A nanobody against a Snodgrassella DUF3037 domain-containing protein

The starting design was this nanobody: QVQLVESGGGLVQAGGSLRLSCAASGLTFSNYFTAWFRRAPGKEREFVAAIAAGDGNTYYADSVKGRFTISRDHAKNTVSLQMNSLRPEDTAVYYCAAVRPRAFVNLNDPGSYDYWGQGTRVTVSA

Its target was a DUF3037 domain-containing protein from Snodgrassella: MSDTSARWFVIRLSPDLATGELLNIGVGIIYNKQVFTKIIPNTKPFELLYGDHVKENLSFLLDLLKSSRDSFSALKSISPHLSFSSLNFVAGDSVEGILDRLYKSMIQIDRNLNN

The nanobody's CDR3 lay along a target strand and the adjoining loop, with Ala103, Val105 and Leu107 hydrogen-bonded, backbone to backbone, to target Asp93, Ala91 and Phe89. Binder Phe104 reached a largely hydrophobic patch of target Val90, Ile98, Arg101 and Leu102, while binder Phe47 and Tyr59 leaned on target Phe89.

The structures were modeled, so take every effect on binding as a prediction, not a measurement. Numbering is sequential along each chain, and substitutions are always in the binder.

1. The first mutant, p.Tyr59Asn with p.Asn106Phe, was predicted to improve binding. In CDR3, Asn106 had only grazed the target, whereas phenylalanine rested against target Trp8 and Leu102, plausibly covering hydrophobic surface. In CDR2, Asn59 still touched target Phe89. Neither substitution was tested alone, and both entered the parent sequence, the best design so far.

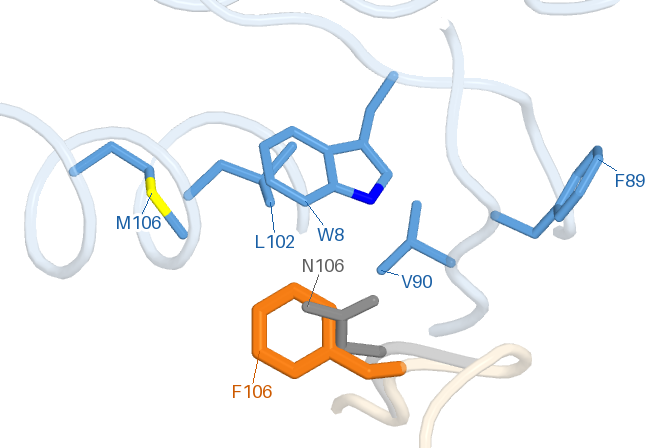
Here is p.Asn106Phe, old side chain gray and new orange, with target Trp8, Val90 and Leu102 in blue. Only one of the repeated predictions is pictured each time, with dashes for its possible hydrogen bonds; the discussion ignores those that don't recur across predictions.

2. With p.Pro101Gly and p.Phe104Ile, both in CDR3, predicted binding was weaker. Isoleucine kept the ring's partners, but glycine lost proline's contact with target Ser2. A looser loop or a poorer fit of the beta-branched isoleucine may have been responsible.

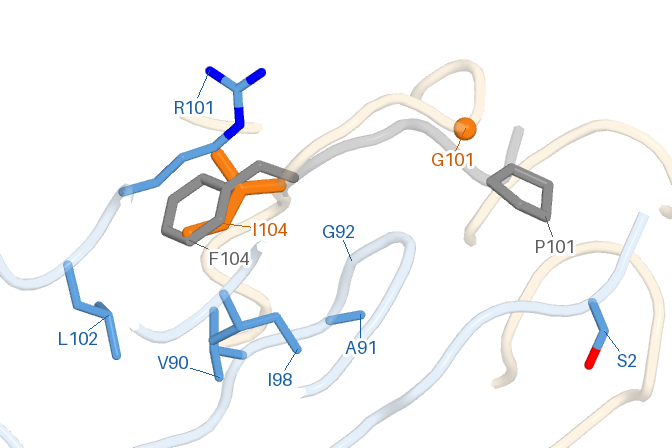
Substitutions p.Phe104Ile and p.Pro101Gly appear with target Ser2, Val90, Ile98 and Leu102.

3. Combining p.Phe33Trp in CDR1 with p.Asp55Glu in CDR2 was predicted to be neutral. The larger ring kept target Ala91 and reached target Asp3 and Ser5, while either acid at 55 merely brushed that aspartate. Extra contact brought no evident gain, and the parent sequence stayed.

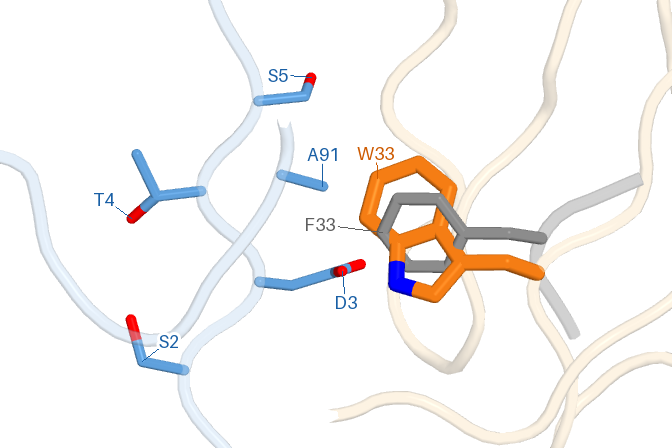
This view shows p.Phe33Trp with target Asp3, Ser5 and Ala91.

4. Next, p.Phe104Tyr with p.Val105Tyr was expected to hurt. Tyr105 kept its backbone bond and added a hydrogen bond to target Asp3, but Tyr104 lost target Ile98, and binder Asn108 let go of target Asn88. Perhaps a hydroxyl at 104 suited the hydrophobic patch poorly.

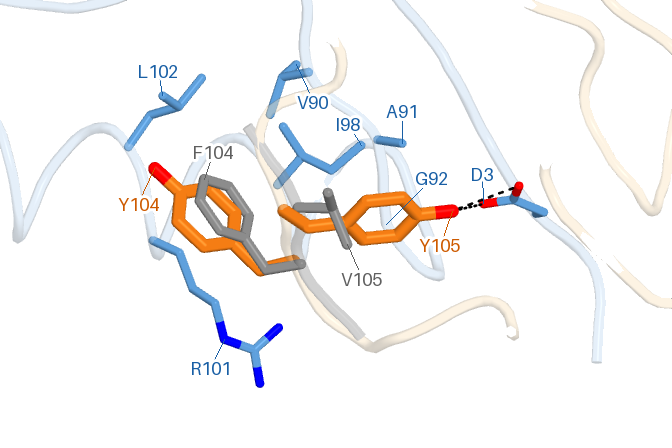
Target Asp3, Ala91, Ile98 and Leu102 accompany p.Phe104Tyr and p.Val105Tyr.

5. The pair p.Asn57Asp and p.Arg102Tyr was predicted to be strongly deleterious. In the parent sequence, Asn57 of CDR2 hydrogen-bonded to target Ser5, and Arg102 of CDR3 skimmed target Ser2, Gly92 and Asp93. The mutant could not be placed reliably, so contacts offered no explanation.

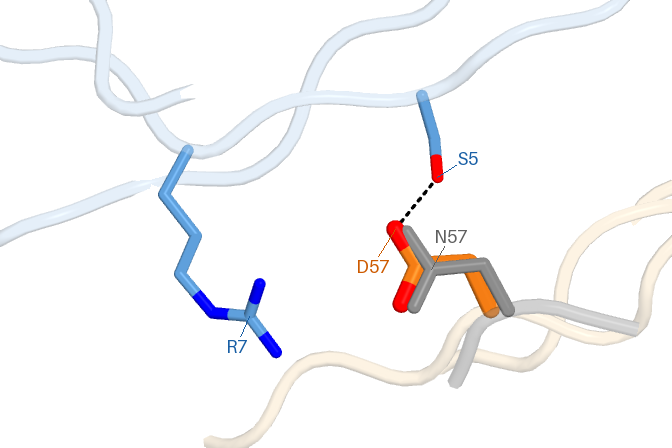
Here p.Asn57Asp is drawn with target Ser5 and Arg7.

6. Predicted binding was about the same after p.Asn59Tyr and p.Phe106Arg. The restored tyrosine hydrogen-bonded to target Ser5 and Ala6 and lay against target Arg7 and Phe89. Arginine exchanged contacts with target Trp8 and Leu102 for a hydrogen bond to target Ser105. A gain and a loss may have canceled, and the mutant was not kept.

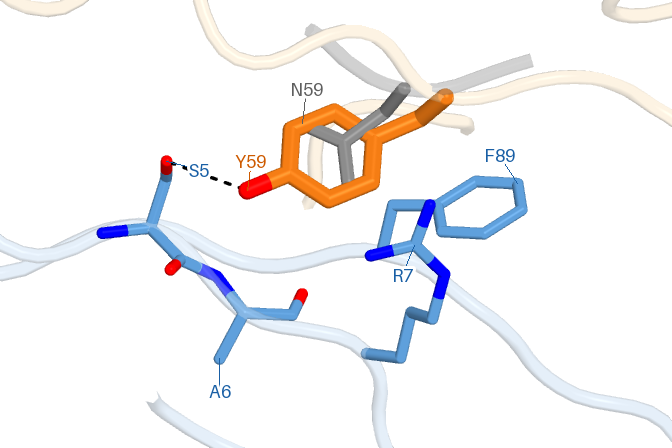
Substitution p.Asn59Tyr appears with target Ser5, Ala6, Arg7 and Phe89.

7. Paired with p.Phe33Asn, p.Asn59Tyr was predicted to be beneficial. Asn33 all but lost target Ala91, while Tyr59 again stretched from target Phe89 to the backbone of target Ser5 and Ala6. Binder Asp55 also gained hydrogen bonds to that serine. Tyrosine's ring and hydroxyl seemed suited to spanning these strands, though position 33 may have contributed. This became the parent sequence.

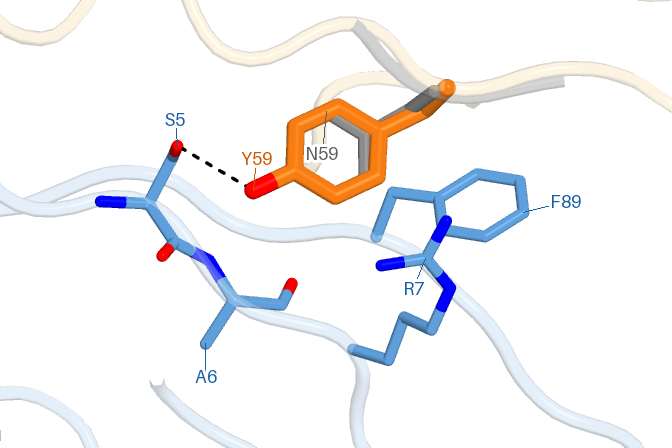
Target Ser5, Ala6, Arg7 and Phe89 are shown with p.Asn59Tyr in this mutant.

8. Together, p.Tyr59Arg and p.Leu107Glu were predicted to impair binding severely. No dependable binding arrangement emerged. Tyr59 had lain against target Arg7, and Leu107 against target Phe89, Val90 and Ala91, so charge repulsion and a carboxylate on hydrophobic surface were both plausible causes.

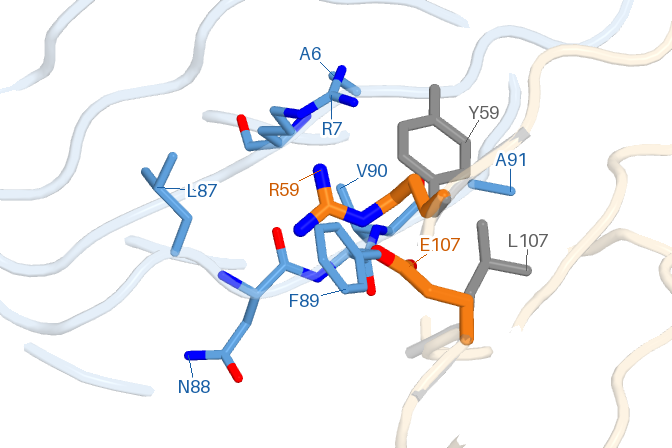
Laid onto the earlier pose, p.Tyr59Arg and p.Leu107Glu appear with target Arg7, Phe89 and Val90.

9. The mutant carrying p.Ala103Gly and p.Phe106Asn was expected neither to help nor to hurt. Glycine preserved the backbone bond to target Asp93, which needs no side chain. Asparagine lost target Leu102 and scarcely reached target Trp8, suggesting that the ring at 106 was dispensable here. The parent sequence was retained.

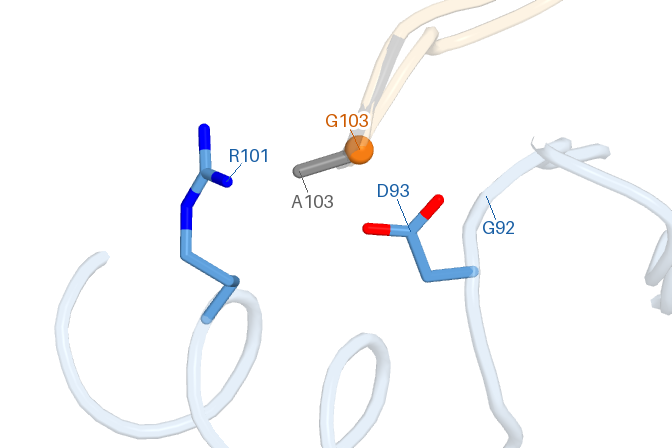
This view shows p.Ala103Gly with target Gly92, Asp93 and Arg101.

10. With p.Asn33Trp and p.Asn108Val, predicted binding was far weaker, and the mutant's placement was uncertain. Asn108 of CDR3 had hydrogen-bonded to target Asn88 and the backbone of target Phe89, which valine's side chain cannot do. Since tryptophan at 33 had been tolerated earlier, suspicion fell mainly on valine.

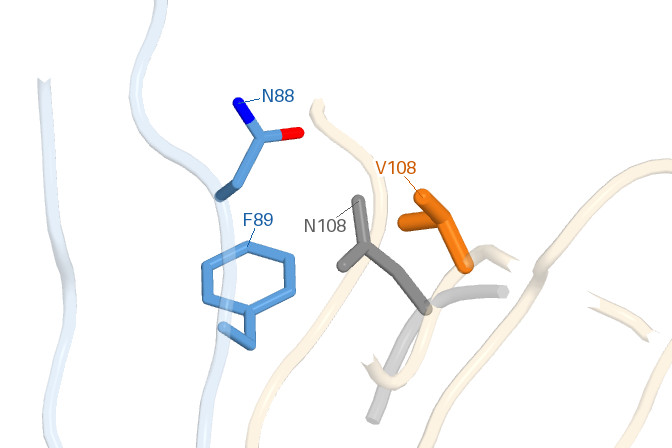
Superimposed on the earlier pose, p.Asn108Val is shown with target Asn88 and Phe89.

11. Introducing p.Asn33His and p.Phe104Leu was expected to help. Histidine settled against target Ala91, which asparagine had hardly reached, and leucine kept all of phenylalanine's partners. Binder Ala103 now met target Arg101, and binder Phe106 met target Val90, so the smaller leucine may have let the loop sit closer. Both substitutions were carried forward.

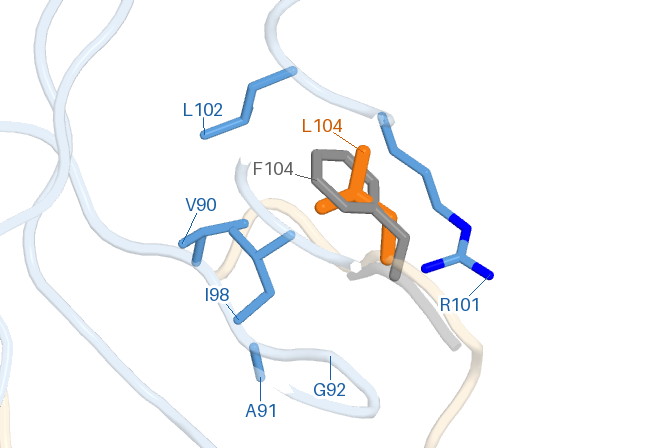
Here is p.Phe104Leu with target Val90, Ile98, Arg101 and Leu102.

12. The combination of p.His33Ser and p.Tyr59Leu was predicted to be highly deleterious. Serine made no lasting contact where histidine had met target Ala91. Leucine still touched target Arg7 and Phe89 but lost the hydrogen bonds to target Ser5 and Ala6, hinting that hydrophobic bulk alone could not replace tyrosine.

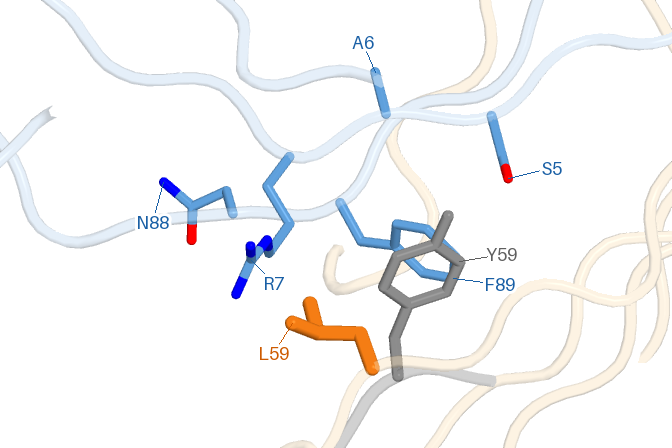
Substitution p.Tyr59Leu is drawn with target Ser5, Ala6, Arg7 and Phe89.

13. Then p.Arg102Tyr with p.Leu107Gly was predicted to impair binding greatly. Modeling gave no trustworthy complex. The backbone of Arg102 had bonded to target Ser2, and Leu107 had covered target Phe89 through Ala91. Glycine removed that hydrophobic side chain and may have loosened the backbone pairing, though Tyr102 could also have mattered.

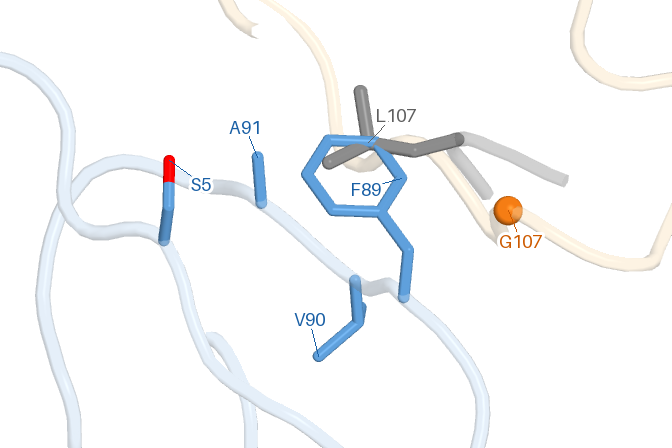
Target Phe89, Val90 and Ala91 accompany p.Leu107Gly.

14. Predicted binding was much weaker with p.Arg102Ser and p.Val105Trp. Ser102 lost the backbone hydrogen bond to target Ser2, while Trp105 kept valine's bond to target Ala91 and added no contact. These modest changes did not explain so large an effect.

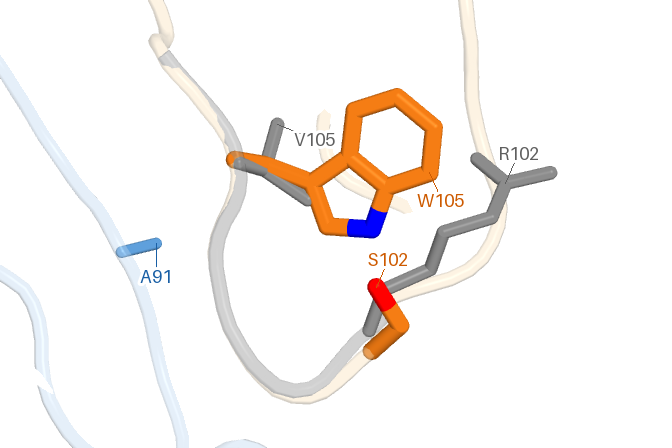
Substitutions p.Val105Trp and p.Arg102Ser appear with target Ala91.

15. The mutant with p.Ala103Arg and p.Leu104Trp was expected to hurt. Arg103 kept its bond to target Asp93 and gained a backbone hydrogen bond to target Arg101, but brought like charges together. Trp104 lost target Val90 and Ile98, perhaps being too bulky for the patch.

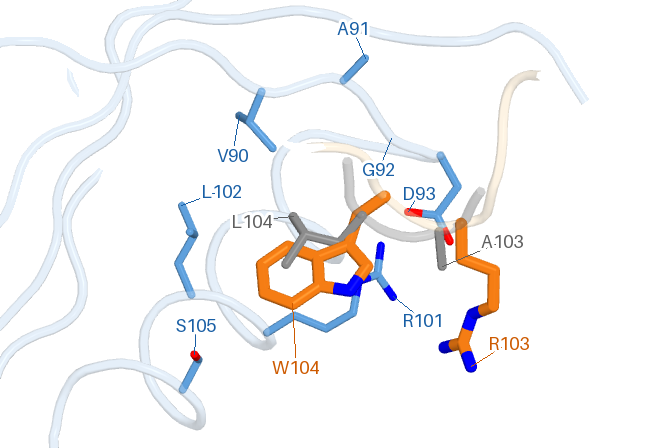
Here p.Leu104Trp and p.Ala103Arg are shown with target Val90, Asp93, Arg101 and Leu102.

The best design was therefore mutant 11, which differed from the start by p.Phe33His, p.Phe104Leu and p.Asn106Phe. Its predicted binding was far stronger than the starting design's, and its interface was modeled with moderate confidence.

Its sequence was: QVQLVESGGGLVQAGGSLRLSCAASGLTFSNYHTAWFRRAPGKEREFVAAIAAGDGNTYYADSVKGRFTISRDHAKNTVSLQMNSLRPEDTAVYYCAAVRPRALVFLNDPGSYDYWGQGTRVTVSA

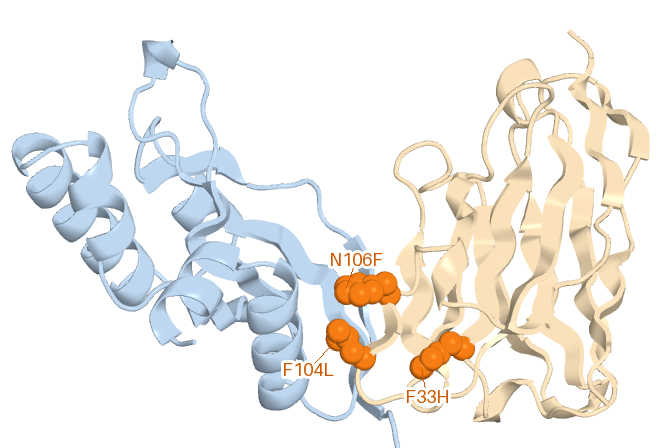
The whole final complex shows the target in pale blue, the binder in pale orange and the side chains that differ from the start as orange spheres.

So what did this target want? Substitutions came in pairs, so lessons about single positions remain inferences. The predictions favored a CDR3 whose backbone paired with target Phe89, Ala91 and Asp93, with compact side chains at binder positions 103 and 105. They favored leucine at 104 against the helix patch, leucine at 107 along the strand and a hydrogen-bonding asparagine at 108. In CDR2, they favored Tyr59 bridging target Ser5 and Phe89, supported by the binder's polar Asp55 and Asn57. Binder His33 and Phe106 added packing, but those positions were more forgiving.

The predictions argued against tyrosine or tryptophan at 104 or 105, glutamate or glycine at 107, valine at 108, and new positive charge beside target Arg7 or Arg101. They also favored keeping binder Pro101 and especially Arg102, since every mutant that replaced that arginine had far weaker predicted binding.